Q: The target is the delta subunit of bacterial ATP synthase, with this sequence: MKVSTTDYAKTLYEMTKGKSQGEIDGIVSDFAKFLLKKRQAGKIGKISEKFSQIWNAKNKTVDCEISSVQKLDDQVVEKIRKYVAEKYHAEKVNVENRIDGKLKGGIVIRVGNEMIDASVSGMIFRLKKSLTN

The starting design is a 90-residue helical minibinder: SEEKYYKLLDLLLEILELEEEIEKNRGNPKRKKLLEELKEKLKELYSHIKKHPELQKFWREFLDKYEKELKDKDKREVYKQAKKEVDESQ

The two are predicted to dock like this:
Amino acid sequence: MKVSTTDYAKTLYEMTKGKSQGEIDGIVSDFAKFLLKKRQAGKIGKISEKFSQIWNAKNKTVDCEISSVQKLDDQVVEKIRKYVAEKYHAEKVNVENRIDGKLKGGIVIRVGNEMIDASVSGMIFRLKKSLTN
Amino acid sequence: SEEKYYKLLDLLLEILELEEEIEKNRGNPKRKKLLEELKEKLKELYSHIKKHPELQKFWREFLDKYEKELKDKDKREVYKQAKKEVDESQ
Repeated sequence: MKVSTTDYAKTLYEMTKGKSQGEIDGIVSDFAKFLLKKRQAGKIGKISEKFSQIWNAKNKTVDCEISSVQKLDDQVVEKIRKYVAEKYHAEKVNVENRIDGKLKGGIVIRVGNEMIDASVSGMIFRLKKSLTN
Repeated sequence: SEEKYYKLLDLLLEILELEEEIEKNRGNPKRKKLLEELKEKLKELYSHIKKHPELQKFWREFLDKYEKELKDKDKREVYKQAKKEVDESQ
């Protein structure tokens, strides 16, 4: 018999649905302690990933990570949020802005396994395309 | 309220440990006692699932699928017996 990371994540979802954020934080913390006690701690990363996927699917929510050289203006963030919501048919978009000094300018948008490159390299590609059309 | 989920997971993990011990003791007289212990733990699990409707759909189907896929004849019979005894104990 195997209890999969998906089975753990589904169980955690059932424990947390319909709860306030403070309650969810407590439940998730206690669940992690249970996994440690039962020598299942090596599964925490994948369980957390699958839990987020289940939660987002049930709530029509998309997680979006934005990497940029500098902190983005709120107006720029809202344009990206609207773009992602429309592209992915989401009712809610959770945005996290990360500062990445290694970028040569522009932004990189990551949604799940998909990456949208709006960095300098992406701008050069778009310029190149417009000159050939 | 969360205790029903932790009890479920505890019982599943205890059953996993028993099944591993049964495999280690193929051809050993100790195996019969381990199968009896497995039956009693399975009765606890099926009873717990029966008491909590929110557990039944997913976890009853999980166990029924696992039972059908078991190649070990003795374990499969123990699952069948434990399930039957709980289902009939209304």

Where does it sit on the target?

A: It covers the target's N-terminal tail, Met1 to Val3, and an adjoining helical surface, where hydrophobic Met15, Phe31 and Phe34 lie among charged residues such as Asp7, Lys10 and Lys38. All structures and binding effects here are predicted by computation, not measured in a laboratory.

Q: Binder Leu12, in helix 1, rests against the target's Met1 and Val3. Is Leu12Ala likely to strengthen binding?

A: Yes, the predicted gain is large, so this mutant becomes the parent sequence, the basis for further replacements and comparisons. Ala12 hardly reaches either residue, but binder Leu13, Leu16 and Leu45 gain contacts, while Tyr66 and Tyr79 each lose one with target Met1. The smaller side chain may let the tail settle more comfortably.

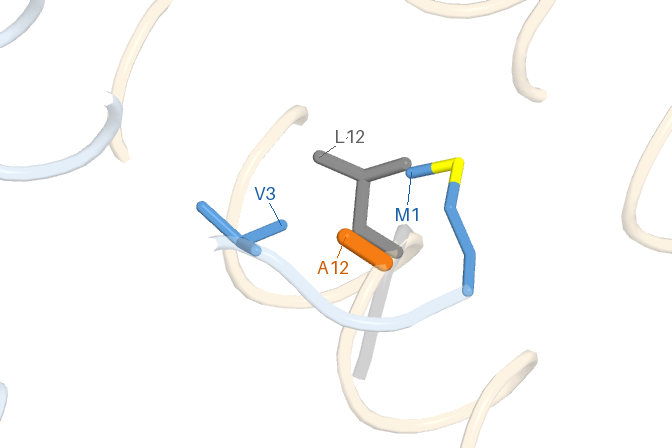
Leu12Ala beside target Met1 and Val3, with the old side chain gray, the new one orange and target residues blue. Here and below, any dashes link polar atoms that lie close in one sampled model; a bond that most other predictions lack is treated as absent in the text.

Q: Binder Phe62, in helix 3, touches target Met1, Val3 and Asp7. What is the impact of Phe62Lys?

A: Predicted binding strength increases, and this becomes the parent sequence. Lys62 still touches Met1 and Asp7, adding a salt bridge to Asp7 and a hydrogen bond to the target's Lys2 backbone. Its amine probably satisfies polar groups that a phenyl ring cannot.

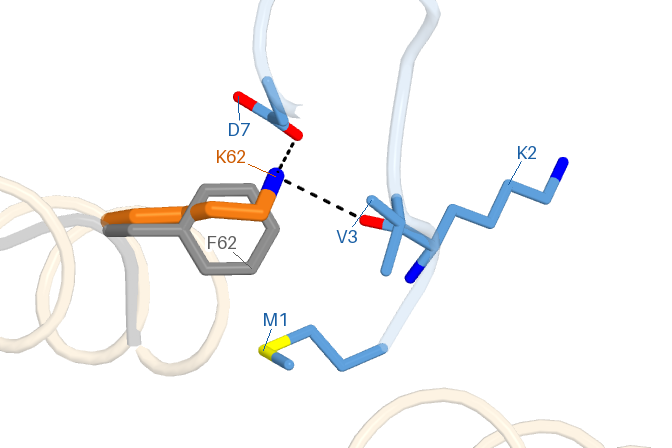
Phe62Lys with target Met1, Lys2, Val3 and Asp7.

Q: Binder Glu19, in helix 1, hydrogen-bonds to the target's Met1 backbone. Does Glu19Met weaken or strengthen binding?

A: It weakens predicted binding, so the parent sequence stays. Met19 only grazes Met1, and the lost hydrogen bond is the likely cost.

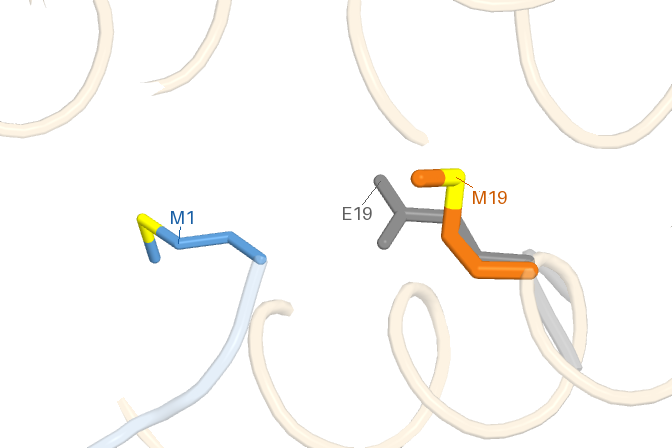
Glu19Met beside target Met1.

Q: In helix 1, Glu2 touches target Met15 and Ile27, Leu9 meets target Tyr8, Phe31 and Phe34, and Ile15 grazes target Met1. Do Glu2Phe, Leu9Val and Ile15Tyr together impair binding?

A: Yes, predicted binding is severely impaired, and the mutant is dropped. It cannot be placed reliably on the target, so its contacts are unknown. Valine may underfill the aromatic patch, but no single replacement can be blamed.

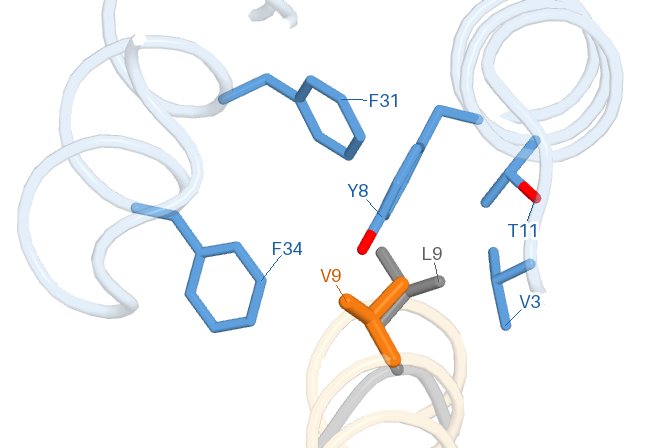
Leu9Val with target Val3, Tyr8, Thr11, Phe31 and Phe34.

Q: Is Glu2Trp alone, at that binder position against target Met15 and Ile27, likely to strengthen binding?

A: No, it is predicted to weaken it greatly and is not kept. Trp2 touches both residues and target Lys19, so the contacts do not explain the loss. A bulky ring may be poorly accommodated here.

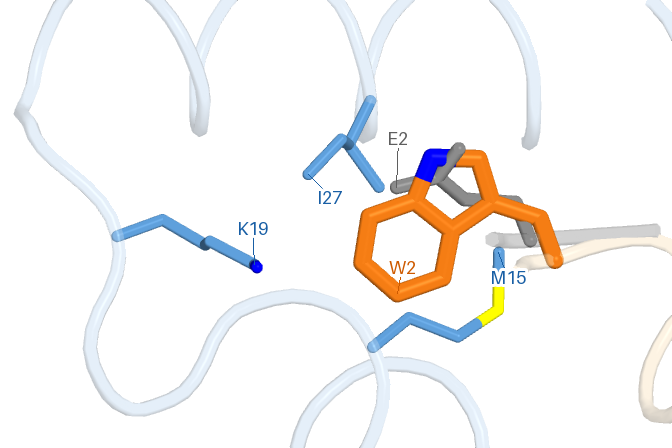
Glu2Trp with target Met15, Lys19 and Ile27.

Q: What is the impact of shortening that same glutamate with Glu2Ser?

A: Predicted binding strength is essentially unaffected, and Glu2 stays. Ser2 scarcely reaches target Met15 and Ile27, suggesting that packing from this position contributes little.

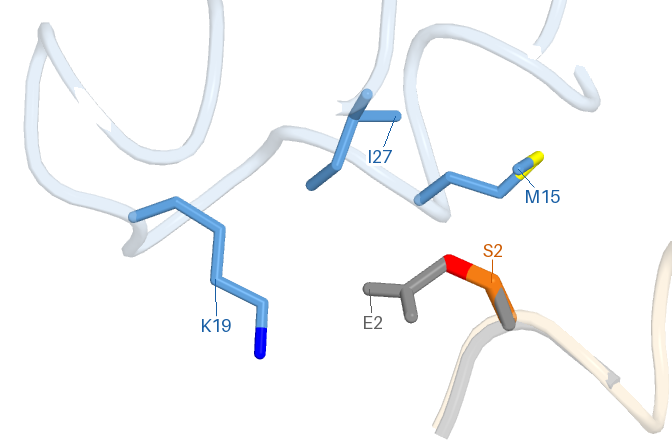
Glu2Ser with target Met15, Lys19 and Ile27.

Q: Binder Phe58, in helix 3, lies against target Asp7 and Lys10, while Asn28 in a loop and Lys73 in helix 4 make no lasting target contact. Do Asn28Ser, Phe58His and Lys73Glu weaken or strengthen binding?

A: They strengthen predicted binding, and all three enter the parent sequence. His58 stays against Lys10 and hydrogen-bonds to Asp7, while the other two remain off the interface. That bond is a plausible contributor, though the replacements' effects cannot be separated.

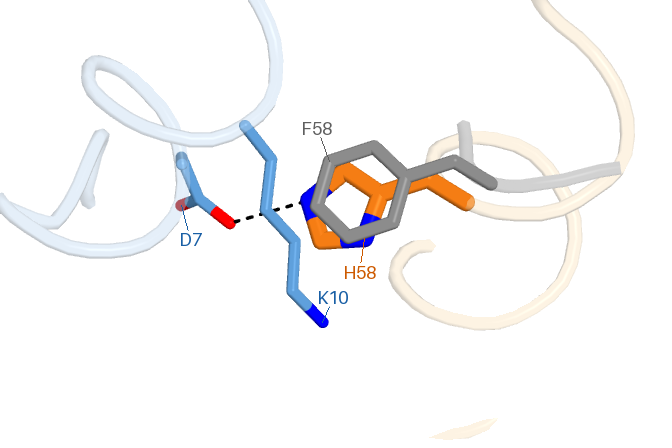
Phe58His with target Asp7 and Lys10.

Q: Does Glu19Asp, shortening the binder side chain that bonds to the target's Met1 backbone, impair binding?

A: No, predicted binding is left intact, and the parent sequence keeps Glu19. Asp19 makes the same hydrogen bond. Given the methionine result, the carboxylate seems to matter more than length.

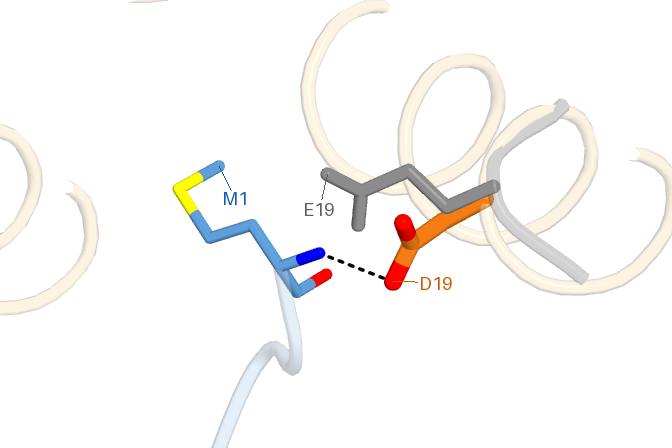
Glu19Asp beside target Met1.

Q: Binder Tyr5, in helix 1, lies across target Thr11, Glu14 and Met15. Is Tyr5Ile likely to strengthen binding?

A: No, a large loss is predicted, so Tyr5 stays. Ile5 touches the same three residues, although binder Asp10 loses contact with target Phe34. Isoleucine branches next to the backbone, which may suit this helical position poorly.

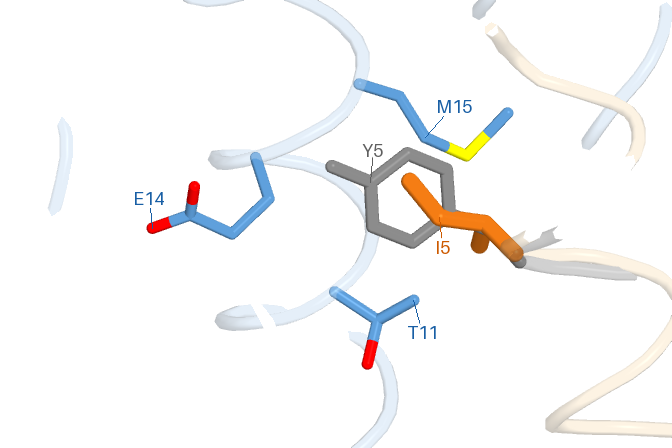
Tyr5Ile with target Thr11, Glu14 and Met15.

Q: Binder His58 hydrogen-bonds to target Asp7 and touches target Lys10. How does His58Trp affect binding strength?

A: It is about the same in the predictions, and His58 is retained. Trp58 gives up the bond but leans on target Asp7, Lys10 and Thr11, so broader packing may compensate.

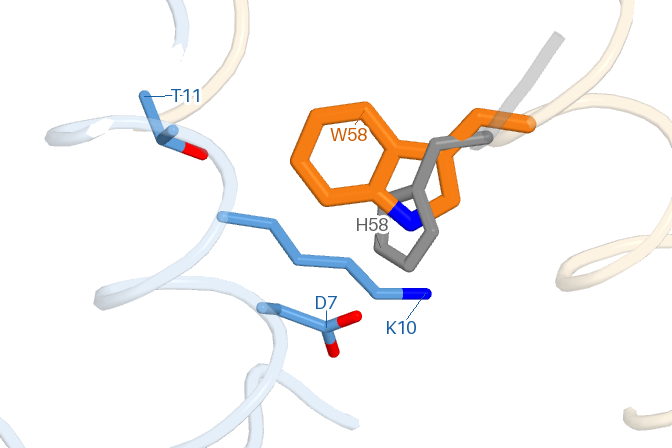
His58Trp with target Asp7, Lys10 and Thr11.

Q: Binder Tyr5 covers target Thr11, Glu14 and Met15, binder Leu16 touches target Lys2, and Leu45 in helix 2 brushes target Met1. Do Tyr5Met, Leu16Val and Leu45Met weaken or strengthen binding?

A: Neither; modelled binding is steady, and the parent sequence stands. Met5 keeps tyrosine's partners, Val16 touches target Met1 and Lys2, and Met45 has no consistent contact. Flexible methionine seems to fit where isoleucine does not, although the accompanying replacements could mask a cost.

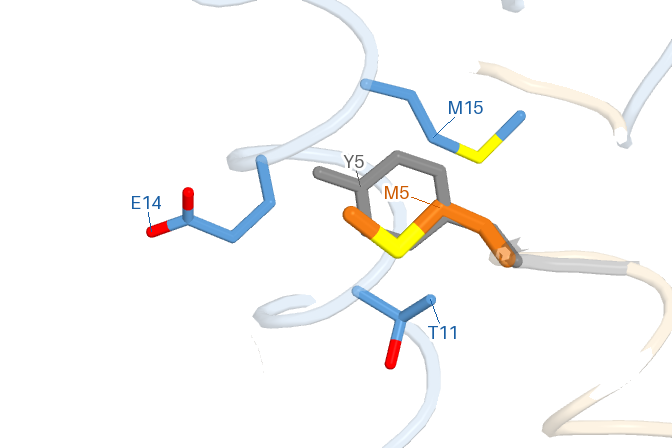
Tyr5Met with target Thr11, Glu14 and Met15.

Q: Binder Lys62 touches target Met1, pairs with target Asp7 and bonds to the target's Lys2 backbone. Does Lys62Leu impair binding?

A: Yes, predicted binding is impaired, so Lys62 stays. Leu62 touches Met1 and Asp7 but makes neither polar interaction, supporting the idea that lysine's advantage lies in its amine.

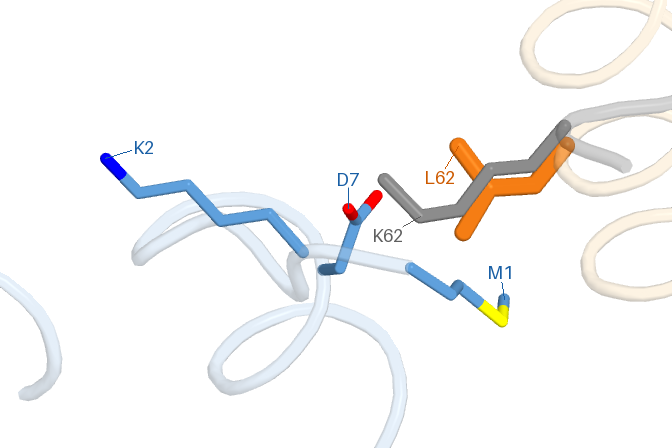
Lys62Leu with target Met1, Lys2 and Asp7.

Q: Take binder Tyr5 on its patch around target Glu14, Leu16 against target Lys2, and His58 by target Asp7 and Lys10. Are Tyr5His, Leu16Glu and His58Glu likely to strengthen binding?

A: No, they are predicted to be neutral, and none is carried forward. His5 keeps target Thr11 and Met15 but loses Glu14, and Glu16 still touches Lys2. Glu58 trades the Asp7 hydrogen bond for a salt bridge with Lys10, perhaps an even exchange.

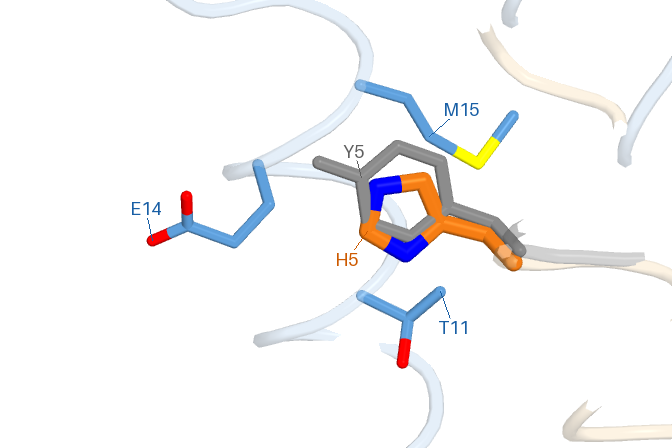
Tyr5His with target Thr11, Glu14 and Met15.

Q: What is the impact of Tyr5Phe, which removes only the hydroxyl from the binder's ring on that patch?

A: Computed binding strength is about unchanged, and Tyr5 remains. Phe5 still covers target Thr11, Glu14 and Met15, so the hydroxyl appears dispensable.

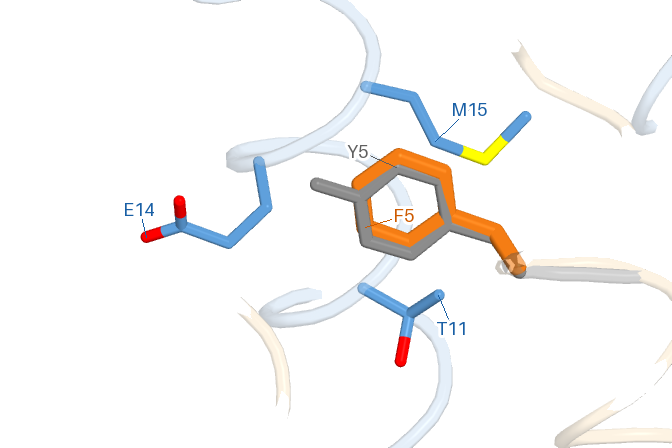
Tyr5Phe with target Thr11, Glu14 and Met15.

Q: Binder Tyr6 meets target Met15, Phe31 and Phe34 and bonds to the Phe31 backbone. Binder Leu13 touches target Val3 and Lys38, and binder Lys62 engages target Met1, Lys2 and Asp7. Do Tyr6Phe, Leu13Ile and Lys62Met weaken or strengthen binding?

A: They weaken predicted binding and are dropped. Phe6 keeps its packing and adds target Asp30 but loses the hydrogen bond. Ile13 touches Phe34 and Lys38, and Met62 retains only Met1. Lost polar interactions at positions 6 and 62 may be responsible, in unknown shares.

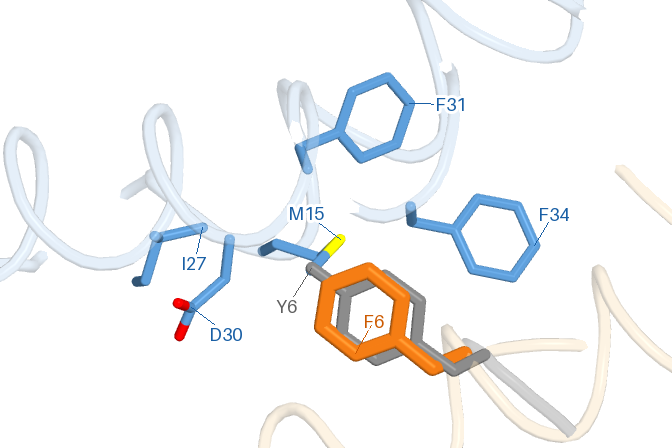
Tyr6Phe with target Met15, Ile27, Asp30, Phe31 and Phe34.

Q: Binder Tyr79, in helix 4, only skims target Met1. Does Tyr79Lys impair binding?

A: Yes, predicted binding is greatly impaired, and Tyr79 stays. No reliable bound arrangement emerges. So faint a contact hardly explains this; the ring may instead support the binder's own fold.

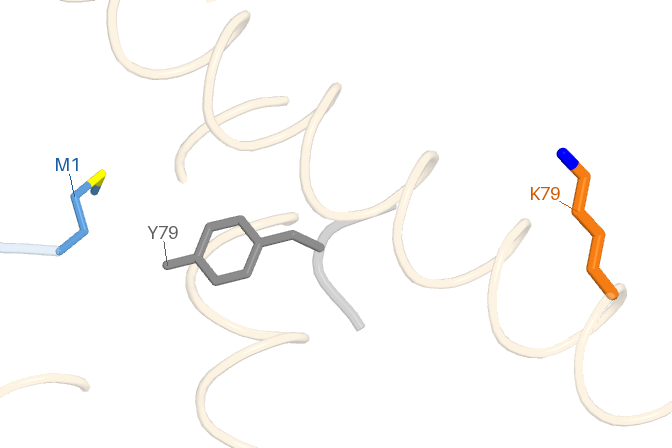
Tyr79Lys near target Met1, with the mutant laid onto the parent sequence's pose.

Q: Which design is best overall?

A: The one carrying Leu12Ala, Asn28Ser, Phe58His, Phe62Lys and Lys73Glu. It has a confidently modelled interface and is predicted to bind far better than the start. Its sequence is: SEEKYYKLLDLALEILELEEEIEKNRGSPKRKKLLEELKEKLKELYSHIKKHPELQKHWREKLDKYEKELKDEDKREVYKQAKKEVDESQ

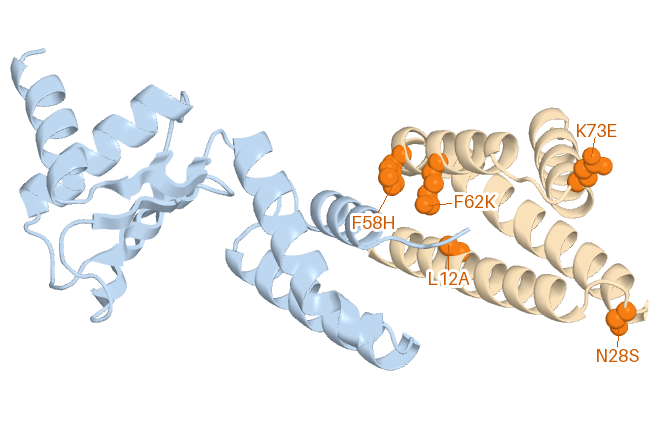
The final complex, with the target pale blue, the binder pale orange and side chains that differ from the start as orange spheres.

Q: What does this target want from a binder?

A: The predictions favor a first helix that lays Tyr6 and Leu9 on the target's Phe31 and Phe34, with binder Asp10 paired to target Lys38, though none of these binder residues is varied alone. Position 5 accepts tyrosine or phenylalanine and, in combined mutants, methionine or histidine.

Around the target's tail and Asp7, they favor room and polar partners: a small residue at binder position 12, a carboxylate at 19 and lysine at 62. Position 58 is more permissive, with histidine and tryptophan faring alike.

They disfavor a bulky aromatic at position 2, isoleucine at 5, hydrophobic replacements at 19 or 62, and lysine in place of Tyr79.